The target was a DUF1778 domain-containing protein from Pseudomonadota: MAEIDVEHMRRCIRAMDFERGTAAQIALWREDLADARANLIIENMAPTANEDEMFAMMLAEGLPPSLMPSIISSLYRPDDSV

The starting antibody Fv, with each chain numbered sequentially, was: VH: QVQLQESGPGLVKPSETLSLTCTVSGFSVSKHNPHWVRQAPGKGLEWLGVIRHDRDTYYNTPFTSRLTISVDTSKNQFSLKLSSVTAADTAVYYCARFSFVGPDHWGQGTLVTVSS VL: EIVLTQSPDFQSVTPKEKVTITCRASQSVYNMLHWYQQKPDQSPKLLIKHATNLQSGIPSRFSGSGSGTDFTLTINSLEAEDAATYYCQQDLEAPVTFGQGTKLEIK

The predicted pose of the binder on its target:
Amino acid sequence: MAEIDVEHMRRCIRAMDFERGTAAQIALWREDLADARANLIIENMAPTANEDEMFAMMLAEGLPPSLMPSIISSLYRPDDSV
Amino acid sequence: QVQLQESGPGLVKPSETLSLTCTVSGFSVSKHNPHWVRQAPGKGLEWLGVIRHDRDTYYNTPFTSRLTISVDTSKNQFSLKLSSVTAADTAVYYCARFSFVGPDHWGQGTLVTVSS
Amino acid sequence: EIVLTQSPDFQSVTPKEKVTITCRASQSVYNMLHWYQQKPDQSPKLLIKHATNLQSGIPSRFSGSGSGTDFTLTINSLEAEDAATYYCQQDLEAPVTFGQGTKLEIK
Repeated sequence: MAEIDVEHMRRCIRAMDFERGTAAQIALWREDLADARANLIIENMAPTANEDEMFAMMLAEGLPPSLMPSIISSLYRPDDSV
Repeated sequence: QVQLQESGPGLVKPSETLSLTCTVSGFSVSKHNPHWVRQAPGKGLEWLGVIRHDRDTYYNTPFTSRLTISVDTSKNQFSLKLSSVTAADTAVYYCARFSFVGPDHWGQGTLVTVSS
Repeated sequence: EIVLTQSPDFQSVTPKEKVTITCRASQSVYNMLHWYQQKPDQSPKLLIKHATNLQSGIPSRFSGSGSGTDFTLTINSLEAEDAATYYCQQDLEAPVTFGQGTKLEIK
């Protein structure tokens, strides 16, 4: 299993150009992700602690949830050769 | 409509400071991470640095002692200063925005010649 | 620093032919590899983003492939207007780097 290098991902996201959320937007998005996380737990698909750390970092960087799949797809596939 | 436009002196004397301004419309520099890139005549593209939305900067290694990038939020501008220039700094200078999603935007470029 | 090496440096091609340009990264850039076209006295123009995503307004004869360290730009049936210099770029991490360029000319 490839553990997510959250600090490396944070540095990459800080270099990226996208419209960052305001504090009010981030608070709303945090609620949205908490709801999504609760649904995954009901389905016995709880995020790992490492994945939780990644999402918390993304919110702290102002990353809107609509872009999170794209960021993960771009940055999280280090091991598709193995 | 997004536009970036470089401005500044086209001729700079050796040992002096090259100073350029990028004037931006169609987006707020305070919410984005604009970049400077240059291209010497007949050569490839060379990345100089970035100023991020939080005013943090990253400069390419050869330029860390000579390069300053800054932002003026009230004018929606960002600037480049390159000190102690030589003929090797003669290039077309571009300001640019590399969007994670959507199109990139580049200025038209401005030629700066370093000559006595 | 991530070094991008393009091949070939130069190619003279006949219209309608298929052109392949490669870019090799010194370490994995995942899909954070982008292709630009630059014509004389113009700013670079983005063709392909994230290795494979053709940009709006770019002809469908352009395509990109690859991930990790090995990437390819393909022009499937070259047009005269495609004579230009092509650059790959990574922006996974600073310093942002470009390949050395591939110049295409029409025979």

All structures and binding outcomes were computed predictions, not measurements.

The first mutant changed heavy histidine 53 to isoleucine and light leucine 92 to methionine, and came out behind the starting design in the prediction. Isoleucine could not reproduce the histidine's hydrogen bond to target Arg20, although no reliable pose showed the consequences. The starting design remained the parent sequence, the best so far.

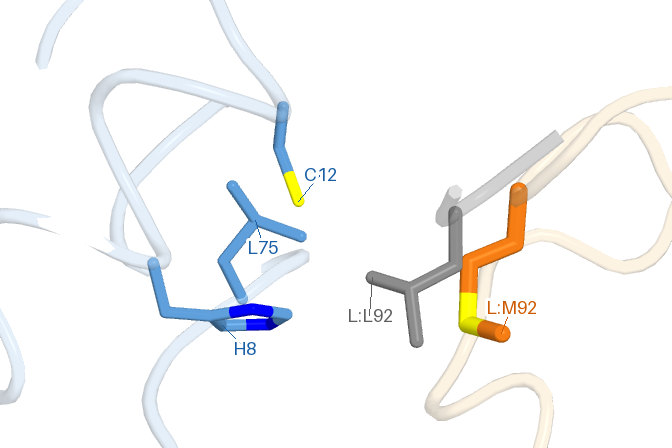
Light leucine 92 to methionine near target His8, Cys12 and Leu75, with the old side chain gray, the new orange and the target blue. Here and below, any dashes link polar atoms that lie close in one sampled model; the discussion ignores those that don't recur across predictions.

Changing heavy valine 101 to glutamate and light asparagine 31 to glutamine was predicted to improve binding. Heavy Glu101 still rested against target Leu67 and added a hydrogen bond to target Ser70, while light Gln31 bonded backbone to backbone with target Ser74. These bonds may have outweighed a lost salt bridge between heavy Asp54 and target Arg14. Both substitutions entered the parent sequence.

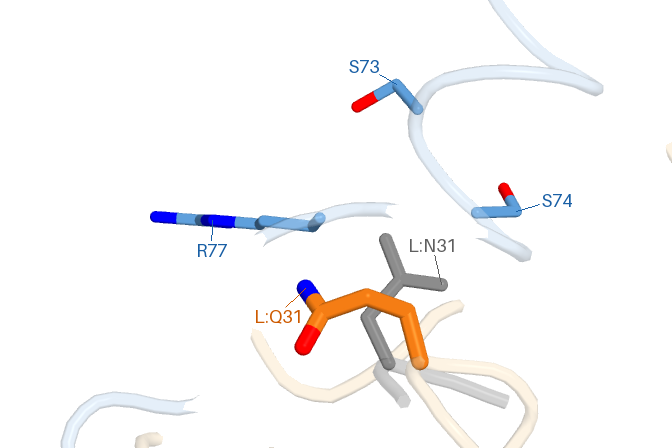
Light asparagine 31 to glutamine near target Ser73, Ser74 and Arg77.

With heavy asparagine 33 to valine, phenylalanine 98 to asparagine and glutamate 101 to methionine, computed binding went down sharply. The complex could not be modelled confidently, but valine and methionine lacked the polar groups that had bonded to the target's Ala15 and Met16 backbone and to its Ser70.

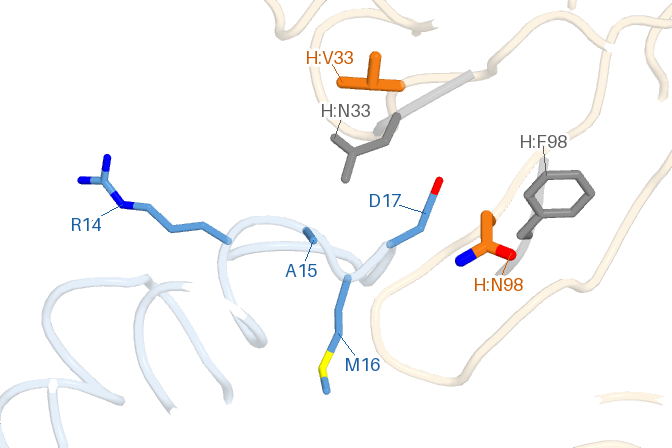
Heavy asparagine 33 to valine and phenylalanine 98 to asparagine, overlaid on the parent pose near target Arg14 to Asp17.

Light glutamine 31 to asparagine with light leucine 92 to valine decreased predicted affinity. The valine still met target Cys12, and the asparagine still hydrogen-bonded to target Ser74, though no longer backbone to backbone, a possible cost.

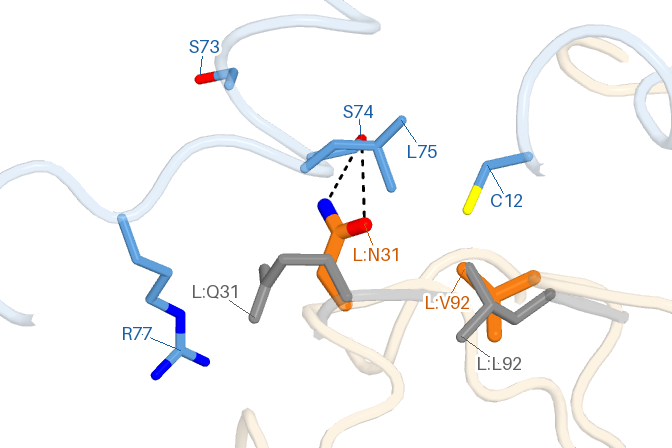
Light glutamine 31 to asparagine and leucine 92 to valine near target Cys12 and Ser74.

A mutant taking heavy phenylalanines 98 and 100 to lysine was far less likely to bind, by the model, and had no dependable pose. Heavy Phe100 had nestled among target Met16, Ser70, Ile71 and Ser74, a partly hydrophobic patch probably ill suited to a charge.

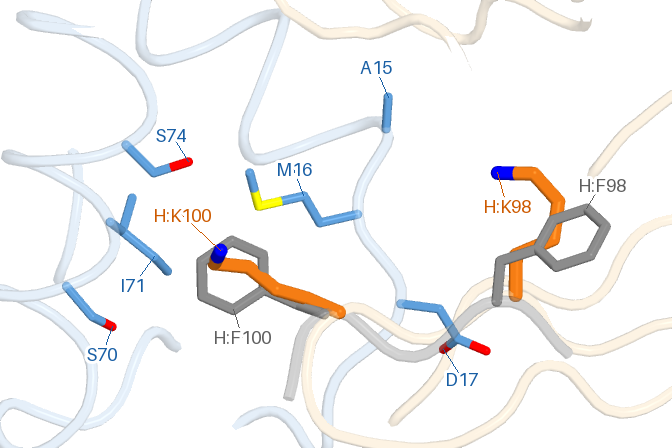
Heavy phenylalanines 98 and 100 to lysine near target Met16, Asp17 and Ile71.

Heavy lysine 31 to asparagine, asparagine 33 to arginine and glutamate 101 to tyrosine were together predicted to impair binding severely. Placement was uncertain, but the larger side chains at heavy 33 and 101 may have disrupted hydrogen bonds to target Ala15, Met16 and Ser70.

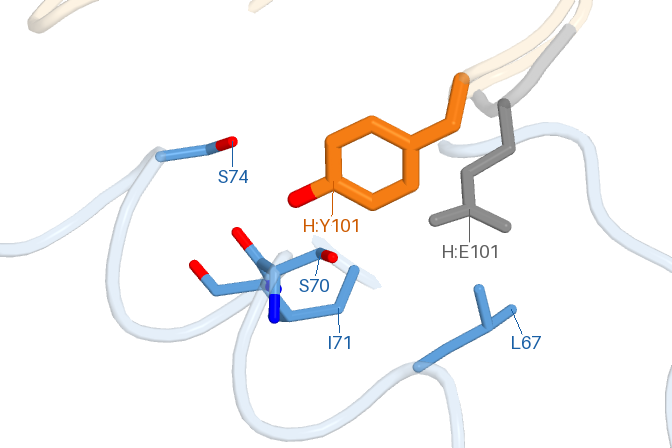
Heavy glutamate 101 to tyrosine, overlaid on the parent pose near target Leu67 and Ser70.

After heavy lysine 31 to leucine and light glutamine 31 to tryptophan, computed binding went down. The leucine lay against target Glu19 and gained a backbone bond to target Arg20. The tryptophan contacted target Ser74 and Arg77 but lost the backbone bond to that serine, which perhaps mattered more.

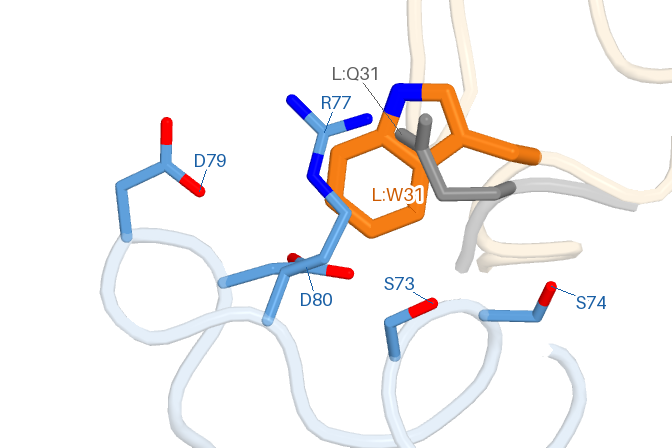
Light glutamine 31 to tryptophan near target Ser74 and Arg77.

The mutant combining heavy arginine 52 to glutamine, phenylalanine 98 to tyrosine and phenylalanine 100 to isoleucine came out far behind in the prediction. No trustworthy pose emerged; branched isoleucine may have fitted between target Met16 and Ile71 less well than a flat ring.

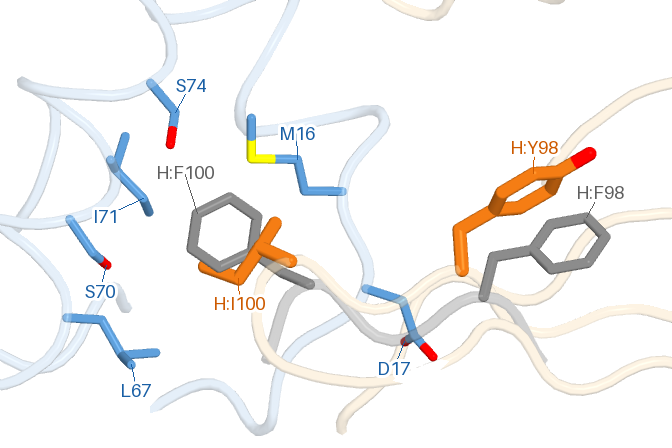
Heavy phenylalanine 100 to isoleucine and phenylalanine 98 to tyrosine near target Met16, Asp17 and Ile71.

Heavy phenylalanine 100 to leucine with light methionine 32 to threonine greatly decreased predicted affinity and left the pose unresolved. Both original residues had pressed against target Met16, so smaller replacements probably left it poorly covered.

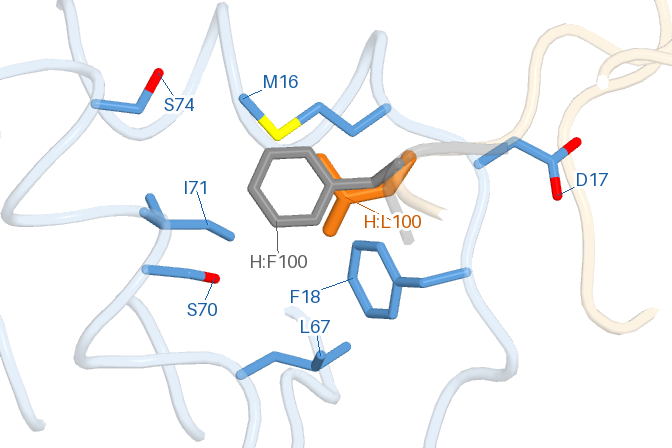
Heavy phenylalanine 100 to leucine near target Met16, Ser70 and Ile71.

Converting heavy arginines 52 and 97 to histidine was predicted to impair binding. Heavy His52 gained a bond to the target Arg14 backbone, but heavy His97 offered target Asp17 only a hydrogen bond in place of a salt bridge. Histidine is mostly neutral, so the lost charge pairing was a plausible cause.

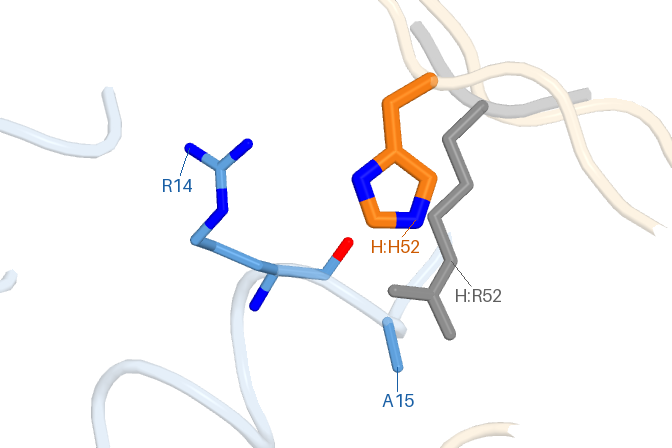
Heavy arginine 52 to histidine near target Arg14 and Ala15.

With light tyrosine 30 to leucine, glutamine 31 to tyrosine and methionine 32 to alanine, computed binding fell steeply. The original residues had covered target His8, Leu75, Ser74 and Met16, and without a credible pose the loss could not be traced to any one contact.

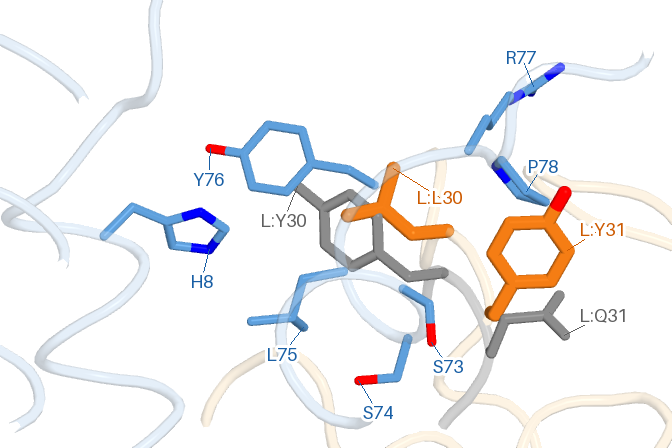
Light glutamine 31 to tyrosine and tyrosine 30 to leucine near target His8, Ser74 and Leu75.

Heavy glutamate 101 to isoleucine with light glutamine 31 to asparagine made the antibody less likely to bind, by the model. Packing against target Leu67 and Ser74 survived, but the hydrogen bond to target Ser70 and the backbone pairing with target Ser74 did not, again suggesting that one or both bonds helped.

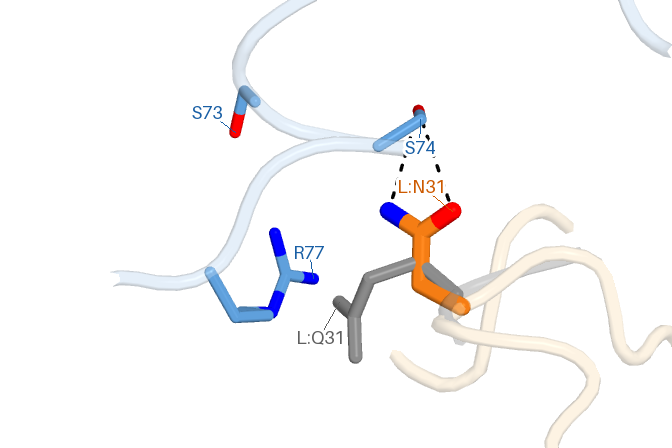
Light glutamine 31 to asparagine near target Ser73, Ser74 and Arg77.

Changing heavy histidine 32 to lysine and serine 99 to aspartate decreased predicted affinity. The lysine formed salt bridges with target Asp17 and Glu19. However, the aspartate put a like charge beside target Asp17, and heavy Arg97 lost its bridge there, which likely outweighed the gain.

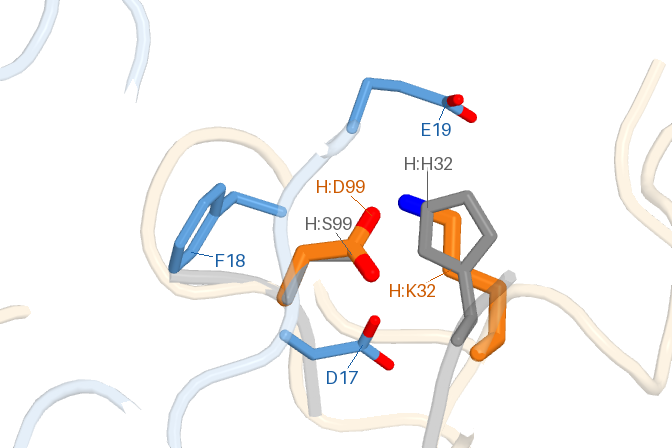
Heavy histidine 32 to lysine and serine 99 to aspartate near target Asp17 and Glu19.

The mutant with heavy phenylalanine 98 to arginine and light glutamine 31 to alanine came out behind in the prediction. The alanine kept the backbone bond to target Ser74, and heavy 98 still only grazed target Asp17. Beyond heavy Arg97 losing its packing against that aspartate, the contacts offered little explanation.

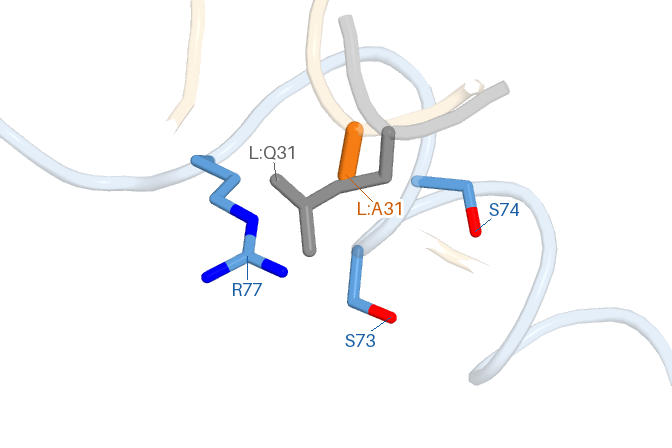
Light glutamine 31 to alanine near target Ser74 and Arg77.

Heavy arginine 52 to glutamate with phenylalanine 100 to tyrosine left computed binding about unchanged. The glutamate formed a salt bridge with target Arg11, while the tyrosine kept a ring against target Met16 and Ile71 and hydrogen-bonded to target Ser70 and Ser74. Heavy Glu101 lost its own bond to target Ser70, possibly offsetting this. Neither substitution was kept.

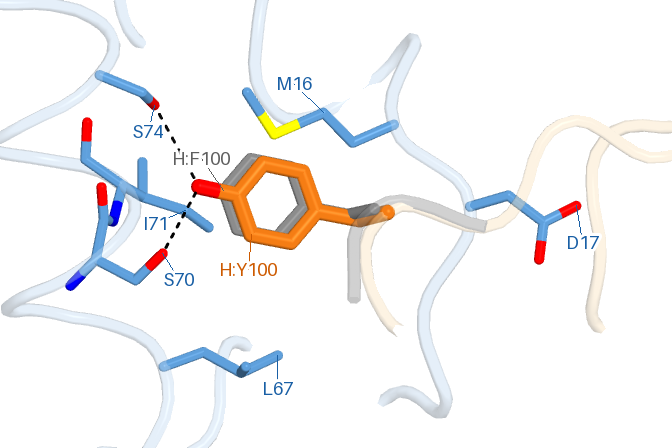
Heavy phenylalanine 100 to tyrosine near target Met16, Ser70, Ile71 and Ser74.

Changing heavy asparagine 33 to histidine and arginine 52 to leucine increased predicted affinity. The histidine preserved the bonds to the target backbone and added packing against target Ala15 and Asp17. The leucine merely brushed target Arg14, but that arginine gained salt bridges to heavy Asp54 and Asp56 and a hydrogen bond to heavy Tyr58, perhaps because a competing positive charge had gone. Although heavy His53 lost its bond to target Arg20, this mutant became the parent sequence.

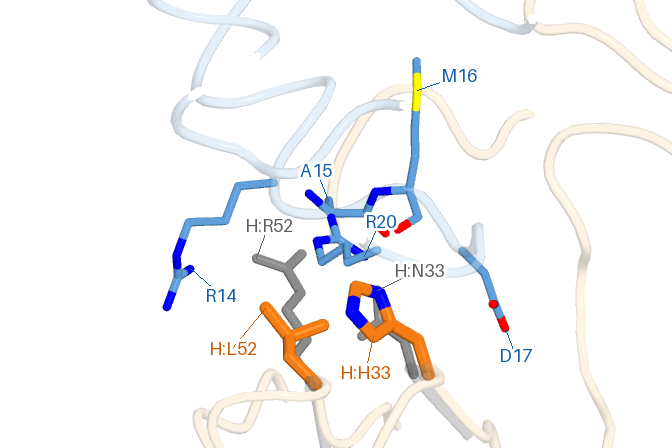
Heavy asparagine 33 to histidine and arginine 52 to leucine near target Arg14, Ala15 and Asp17.

Heavy aspartate 56 to proline, light tyrosine 30 to phenylalanine and light leucine 92 to aspartate were predicted to impair binding greatly. The model found no convincing pose, but proline could not keep the salt bridge to target Arg14, and aspartate probably suited target Cys12 less than nonpolar leucine had.

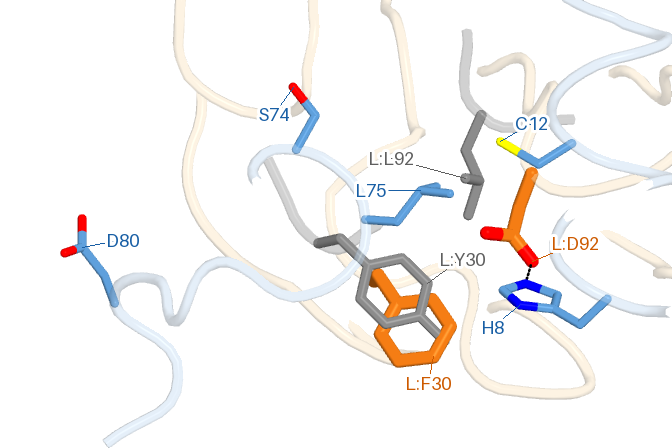
Light tyrosine 30 to phenylalanine and leucine 92 to aspartate near target His8, Cys12 and Leu75.

With heavy histidine 33 to asparagine, light glutamine 31 to serine and light proline 95 to serine, computed binding went up. Heavy Asn33 bonded to the backbone of target Arg14 as well as Ala15 and Met16, and light Ser31 kept the backbone pairing with target Ser74. Light Ser95 made no lasting contact but may have relaxed its loop, since light Glu93 now engaged target His8 and Arg11. Heavy His53 also regained its bond to target Arg20. All three substitutions were kept.

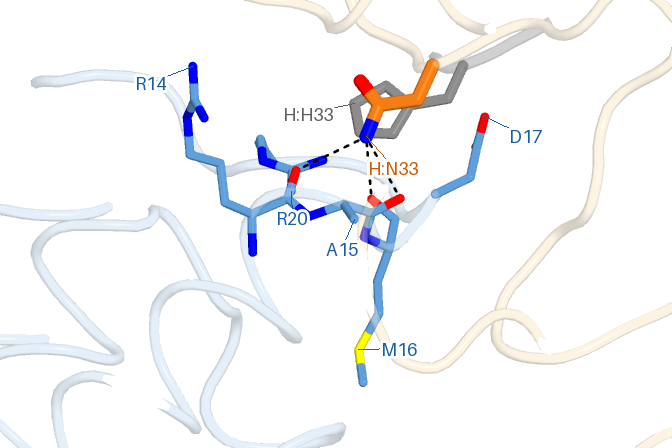
Heavy histidine 33 to asparagine near target Arg14, Ala15, Met16 and Asp17.

This mutant was the best overall, far ahead of the start in the prediction, with a moderately confident interface: VH: QVQLQESGPGLVKPSETLSLTCTVSGFSVSKHNPHWVRQAPGKGLEWLGVILHDRDTYYNTPFTSRLTISVDTSKNQFSLKLSSVTAADTAVYYCARFSFEGPDHWGQGTLVTVSS VL: EIVLTQSPDFQSVTPKEKVTITCRASQSVYSMLHWYQQKPDQSPKLLIKHATNLQSGIPSRFSGSGSGTDFTLTINSLEAEDAATYYCQQDLEASVTFGQGTKLEIK

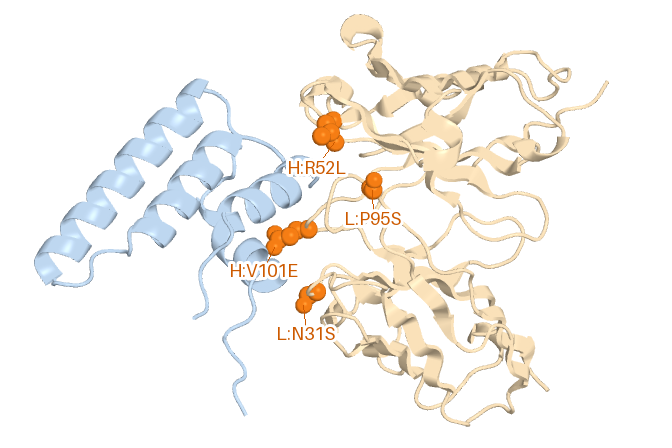
The final complex, with the target pale blue, the binder pale orange and side chains that differ from the start as orange spheres.

Because substitutions always came in groups, individual preferences remained inferences. Along the target stretch from Arg14 to Arg20, the predictions favored polar partners: asparagine or histidine at heavy 33 for the backbone, heavy His32 and Arg97 for target Asp17, and heavy Asp54 and Asp56, beside an uncharged Leu52, for target Arg14. They favored an aromatic ring at heavy 100 against target Met16 and Ile71, with further packing from light Tyr30, Met32 and Leu92. The best design also used glutamates at heavy 101 and light 93 for target Ser70 and Arg11, respectively, and a light 31 residue that allowed backbone pairing with target Ser74.

The predictions disfavored mutants with aliphatic or charged residues at heavy 100, valine or arginine at heavy 33, a shortened light 32, or an acid beside target Asp17 or Cys12. New contacts elsewhere did not make up for these changes.